Target, hemoglobin (possibly a single domain of it): MSESVYAAIGGQETIEAVVTDFYQMVCYDHQLNQYFDETDMDSLRDHQIEFLSMVTGGPVDYSGAEMREAHAEFDIIQAEFTLITEYLQRALAQNGVSETNVDKILSTVATFEAAILDQ

Starting design, an 87-residue minibinder: NPPLNEEEFSPEEKRFREILRLEFRFLAEYATPKRRKAVERILENFDYKSTEELLDLMMEELKKKKDYPPAVLQTVKLNMAIAMAFQ

The site is mostly helical. The binder's first helix lies along the target's His47, Phe51 and Met54, its third touches Phe74, and its fourth runs from Tyr35 past Gln48 to Phe81 and Thr108. None of these binders has been made or assayed, so every structure and binding effect is a prediction.

Each mutant is compared with the reference, the best design so far. Substituted residues belong to the binder, and the residues they contact belong to the target.

## Mutant 1

Arg15 rests on the target's Gly58, while Ala71 touches Phe36 and Thr39 and shares a backbone hydrogen bond with Tyr35. What do R15E and A71G do?

The modelled interaction gets weaker. The binder shifts, Glu15 only grazes the target, and Gly71 keeps just the backbone bond. Lost packing at both positions may be responsible.

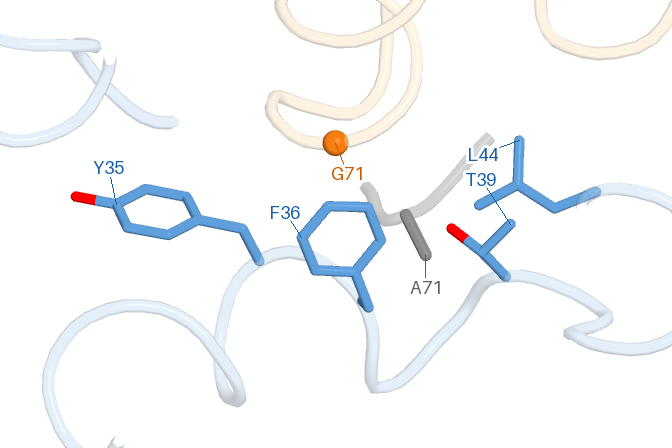
A71G near Tyr35, Phe36 and Thr39, with the old side chain gray, the new one orange and target residues blue. Only one of the repeated predictions is pictured each time, with dashes for its possible hydrogen bonds; some don't hold up in repeat predictions, and the text doesn't count them.

## Mutant 2

Asn79 hydrogen-bonds to the target's Gln48 and touches Phe51, and Ala85 meets Thr108. How do N79Y and A85S fare?

Predicted affinity is far lower, and no reliable binding arrangement emerges. Tyrosine may be unable to reproduce the short amide's bond, though serine could also contribute.

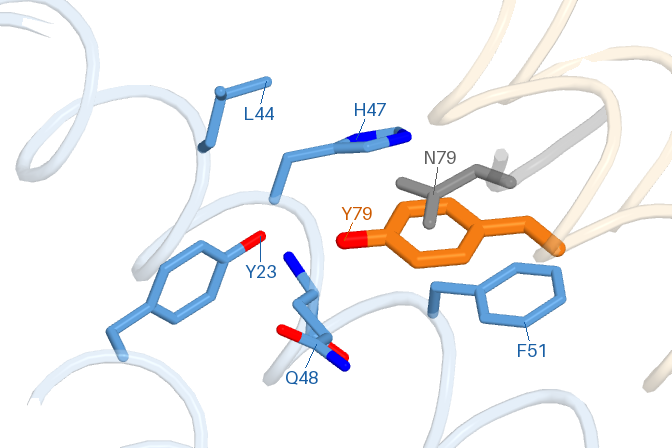
N79Y beside the target's His47, Gln48 and Phe51.

## Mutant 3

Glu23 hydrogen-bonds to the target's His47, and Phe26 lies against Leu44 and His47. What follows from E23D and F26P?

The modelled interaction becomes much weaker, leaving the binder's placement uncertain. Aspartate has less reach, and proline interrupts a helix's backbone hydrogen bonds, so either could do harm.

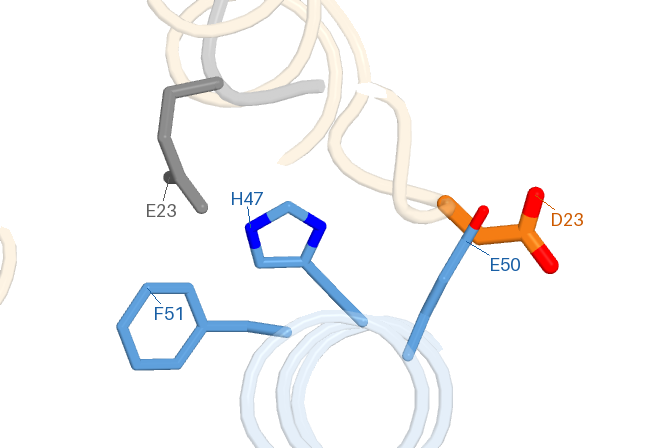
E23D, overlaid on the reference pose, near the target's His47, Glu50 and Phe51.

## Mutant 4

Tyr30 hydrogen-bonds to the target's Ser43, and Asn79 to Gln48. What happens with Y30S and N79S?

Predicted affinity falls sharply, with no dependable model of the complex. Serine can form hydrogen bonds but is probably too short to reach these partners.

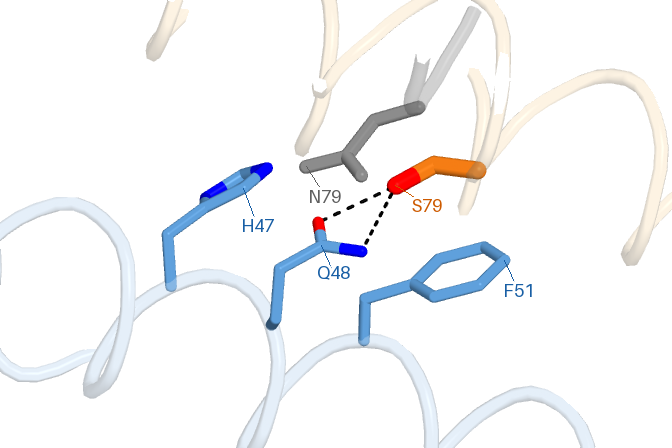
N79S with the target's His47, Gln48 and Phe51.

## Mutant 5

Glu13 has no lasting target contact, whereas Phe26 touches Leu44 and His47. What is the effect of E13D and F26P?

A much weaker modelled interaction results. Asp13 also stays clear of the target, while Pro26 meets His47 and Met67 in a shifted pose, and the binder's Tyr30 loses Ser43. Proline in the helix is the likelier cause.

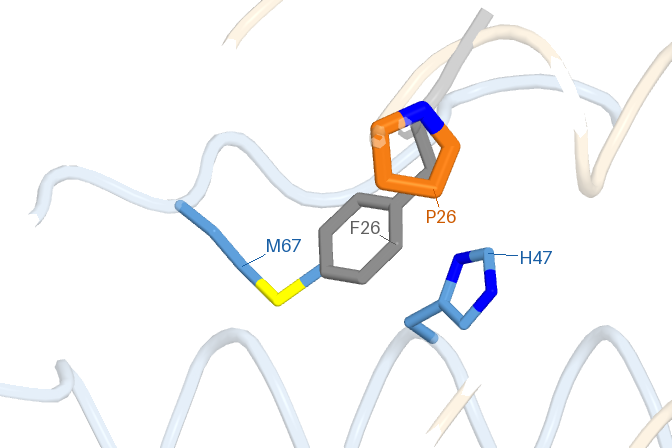
F26P near the target's His47 and Met67, with the reference overlaid on the new pose.

## Mutant 6

Leu62 touches the target's Phe74, and Asn79 sits against Gln48 and Phe51. How does the binder respond to L62N and N79F?

Its predicted affinity is far lower, and it cannot be placed with confidence. Every replacement of Asn79 has gone this way, suggesting that the amide matters, although each came with another substitution.

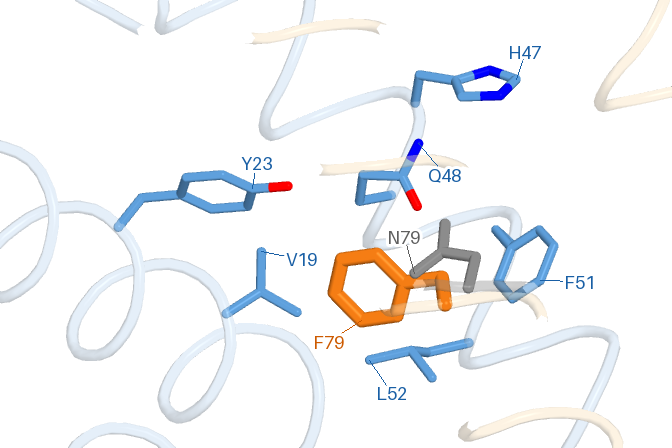
N79F among the target's Tyr23, His47, Gln48 and Phe51.

## Mutant 7

Phe26 covers the target's Leu44 and His47, and Ala85 touches Thr108. What do the larger side chains of F26W and A85F bring?

The modelled interaction weakens. Both keep the same partners, while the binder's Ala81 loses Phe81. The added bulk may disturb the fit without finding new surface.

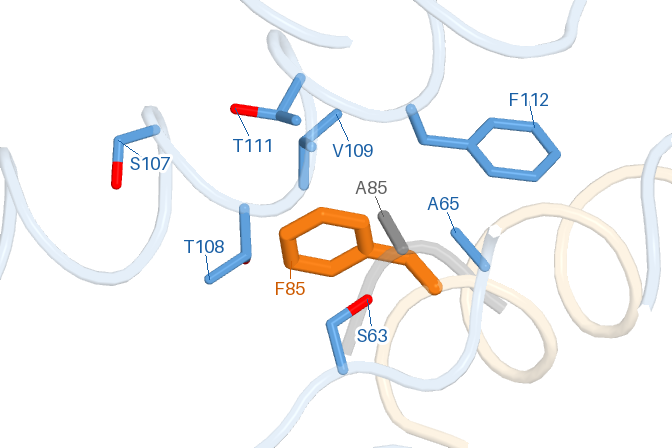
A85F near the target's Ser107, Thr108 and Phe112.

## Mutant 8

Leu22 nestles among the target's His47, Glu50, Phe51 and Met54, and Phe86 touches Val55. Where do L22Q and F86Y lead?

They lead to lower predicted affinity. The pose moves, and Gln22 keeps Met54 and meets Tyr62 but gives up the rest. Tyr86 adds Lys104 and Ile105. A polar amide probably fills leucine's largely hydrophobic niche poorly.

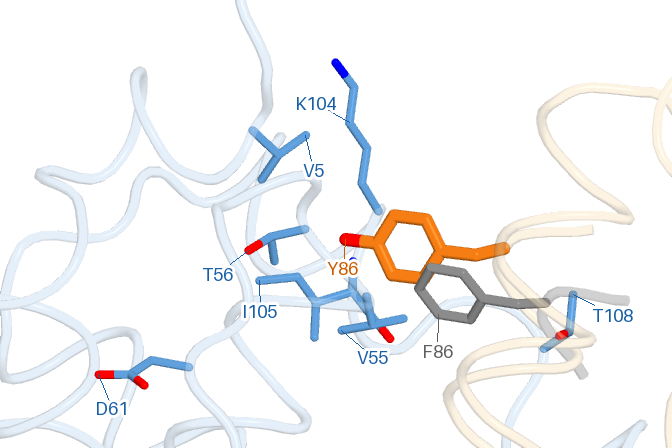
F86Y beside the target's Val55, Lys104 and Ile105.

## Mutant 9

Glu12 makes no persistent target contact, and Leu78 touches Phe81 and Ile84. What comes of E12Y and L78F?

Predicted affinity is higher, and this mutant becomes the reference. Tyr12 lies on the target's Pro59 and Asp61, hydrogen-bonding to the latter's backbone, while Phe78 extends to Thr85 and Leu88. Both rings plausibly help by covering more surface.

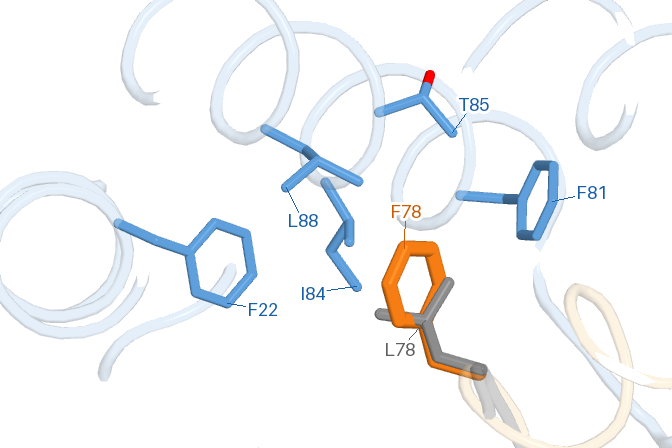
L78F against the target's Phe81, Ile84, Thr85 and Leu88.

## Mutant 10

Ile19 contacts the target's Phe51, Met54 and Val55, and Thr75 contacts Leu44 and Gln48. What do I19A and T75I change?

The modelled interaction is far weaker, and no trustworthy pose remains. Alanine may leave a hydrophobic gap, while isoleucine may crowd threonine's space.

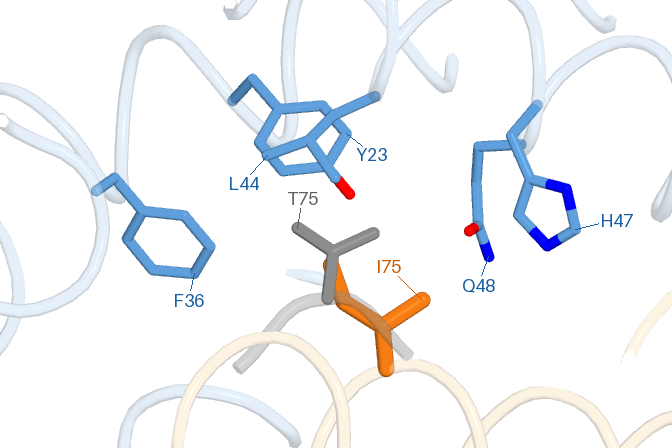
T75I near the target's Phe36, Leu44 and Gln48.

## Mutant 11

Pro70 touches the target's Tyr35, and Ala85 touches Thr108. How do P70V and A85M compare?

Predicted affinity drops. Both contacts persist, but the binder's Ala71 loses its backbone bond to Tyr35. Proline may help set the start of this helix for that bond, though methionine's part is unresolved.

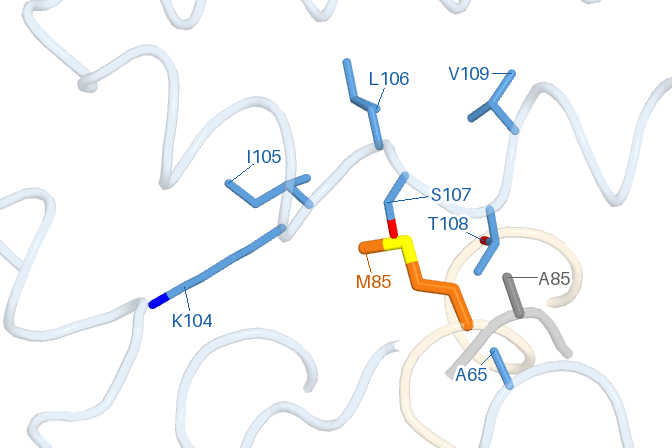
A85M beside the target's Ser107, Thr108 and Val109.

## Mutant 12

Phe26 meets the target's Leu44 and His47, and Ala81 meets Phe81 and Phe112. What results from F26R and A81I?

The modelled interaction gets weaker. Arg26 leaves Leu44 but forms a salt bridge with Glu50, and Ile81 adds Phe74. These gains may not repay the lost aromatic packing, though the contacts do not settle it.

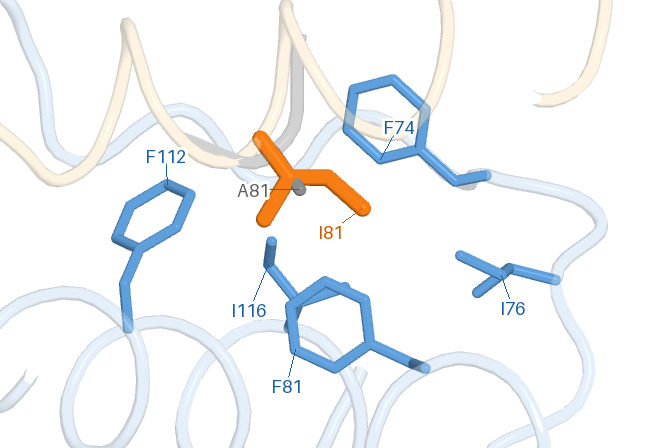
A81I among the target's Phe74, Phe81 and Phe112.

## Mutant 13

Met80 leans on the target's Phe74, and Ala81 on Phe81 and Phe112. What about M80I and A81D?

Predicted affinity is much lower. Ile80 makes no stable contact, and Asp81 sits against the target's Phe81, close to Glu113. Charge repulsion and an acid in hydrophobic surroundings probably compound the lost packing.

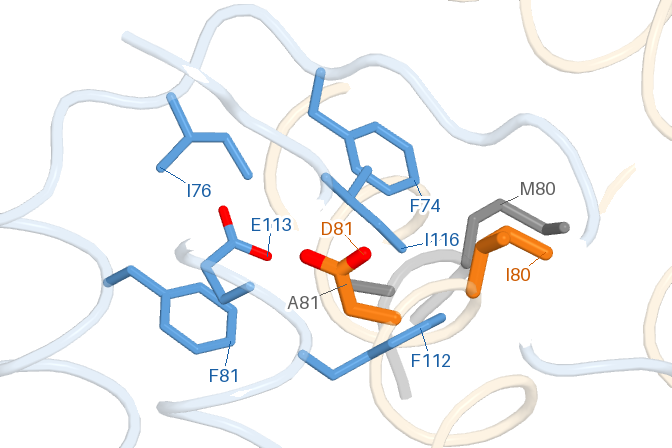
A81D and M80I near the target's Phe74, Phe81, Phe112 and Glu113.

## Mutant 14

Met84 touches the target's Phe74, and Phe86 touches Val55. What do M84Q and F86L do?

The modelled interaction gets stronger, and both substitutions join the reference. Gln84 keeps Phe74 and hydrogen-bonds to Glu73, while Leu86 keeps Val55 and reaches Tyr62. Adding a polar bond while preserving packing may explain the gain.

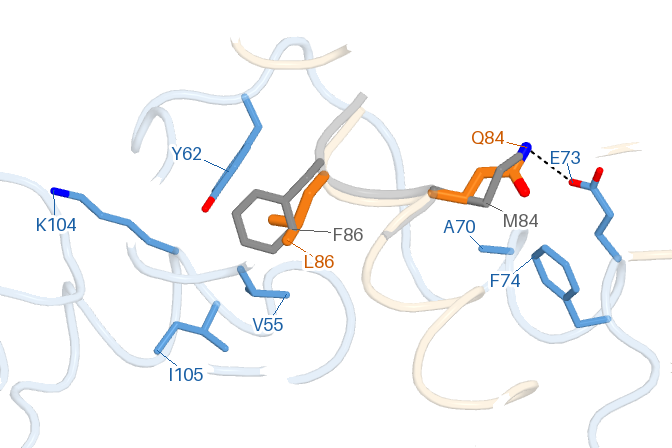
F86L and M84Q with the target's Val55, Tyr62, Glu73 and Phe74.

## Mutant 15

Tyr30 hydrogen-bonds to the target's Ser43, and Gln74 rests on Tyr35. How do Y30H and Q74L perform?

Predicted affinity rises, making this the new reference. His30 preserves the Ser43 bond, and Leu74 spans Tyr35, Phe36 and Ile84, a hydrophobic patch that likely suits leucine. The binder's Arg15 also gains a bond to the Gly58 backbone.

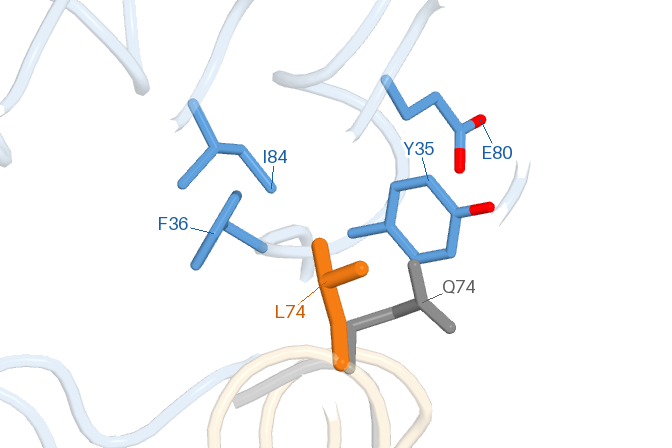
Q74L against the target's Tyr35, Phe36 and Ile84.

## Mutant 16

Leu74 touches the target's Tyr35, Phe36 and Ile84, and Thr75 touches Leu44 and Gln48. What follows L74Q and T75M?

The modelled interaction weakens greatly. Gln74 keeps only Tyr35, Met75 turns to Phe22, Tyr23 and Phe36, and the binder's Phe78 loses Thr85 and Leu88. The longer methionine may unseat the helix just as leucine's packing disappears.

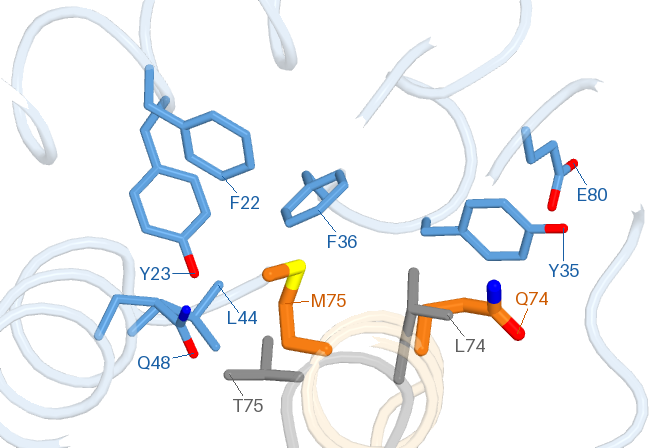
T75M and L74Q near the target's Phe22, Tyr23, Tyr35 and Phe36.

## Mutant 17

Pro70 now just brushes the target's Tyr35, and Leu86 touches Val55. What is the effect of P70D and L86K?

Predicted affinity is lower. Asp70 contacts Tyr35, but Lys86 leaves Val55 and only skims Thr111, and the binder's Arg15 loses its bonds to the Val55 and Gly58 backbone. A charged side chain is probably a poor partner for valine.

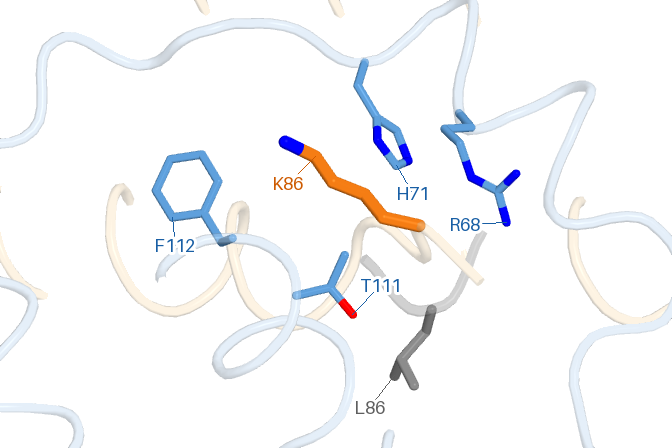
L86K near the target's Thr111 and Phe112, with the reference overlaid on the new pose.

## Mutant 18

Leu74 covers the target's Tyr35, Phe36 and Ile84, while Phe78 reaches Met67, Phe81, Ile84, Thr85 and Leu88. What if L74Q and F78L restore the starting residues?

The modelled interaction is much weaker. Gln74 hardly meets Tyr35 and Glu80, and Leu78 retains only Phe81 and Ile84. This suggests that hydrophobic coverage here is valuable, without separating the two positions.

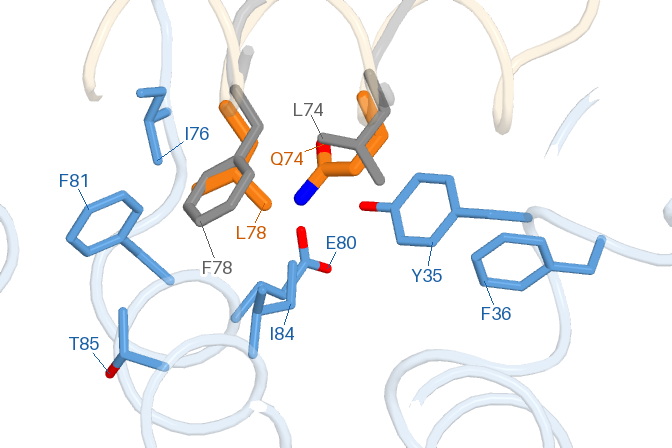
F78L and L74Q near the target's Tyr35, Glu80, Phe81 and Ile84.

## Mutant 19

Phe78 fills the patch around the target's Phe81 and Leu88, and Ile82 touches Phe51 and Met67. How do F78H and I82L fare?

Predicted affinity is about the same, so the reference stays. His78 keeps Phe81 and Ile84 and hydrogen-bonds to Thr85, while Leu82 meets Phe51 and Leu106. The new bond may offset the reduced packing.

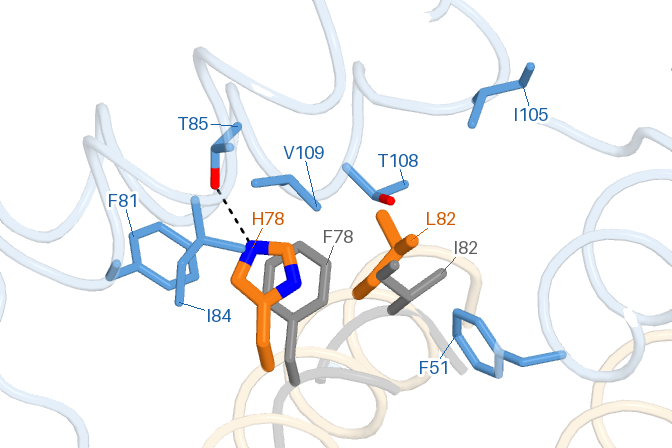
F78H and I82L with the target's Phe51, Phe81, Ile84 and Thr85.

## What the target favors

The best design is mutant 15, which carries E12Y, Y30H, Q74L, L78F, M84Q and F86L. Its interface is confidently modelled, and its predicted affinity is far higher than the starting design's.

Final sequence: NPPLNEEEFSPYEKRFREILRLEFRFLAEHATPKRRKAVERILENFDYKSTEELLDLMMEELKKKKDYPPAVLLTVKFNMAIAQALQ

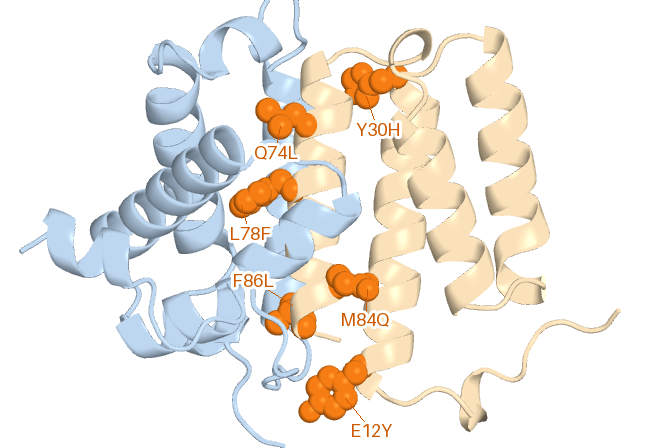
The final complex, with the target pale blue, the binder pale orange and side chains that differ from the start as orange spheres.

Because substitutions came in pairs, preferences at single positions are inferences. The predictions favor a hydrophobic core: binder Ile19, Leu22 and Phe26 along the target's Leu44 to Met54, Leu74 on Tyr35, Phe36 and Ile84, a ring at 78 against Phe81, Met80 on Phe74, and Leu86 on Val55. Binder Tyr12 and Arg15 engage the target's loop around Pro59.

They also favor polar side chains of the right reach: binder Asn79 to Gln48, Glu23 to His47, histidine or tyrosine at 30 to Ser43, and Gln84 to Glu73. Binder positions 75, 81 and 85 seem best left small.

The predictions argue against proline at binder position 26, replacing Asn79, shrinking Ile19, and placing an acid at 81 or a lysine at 86.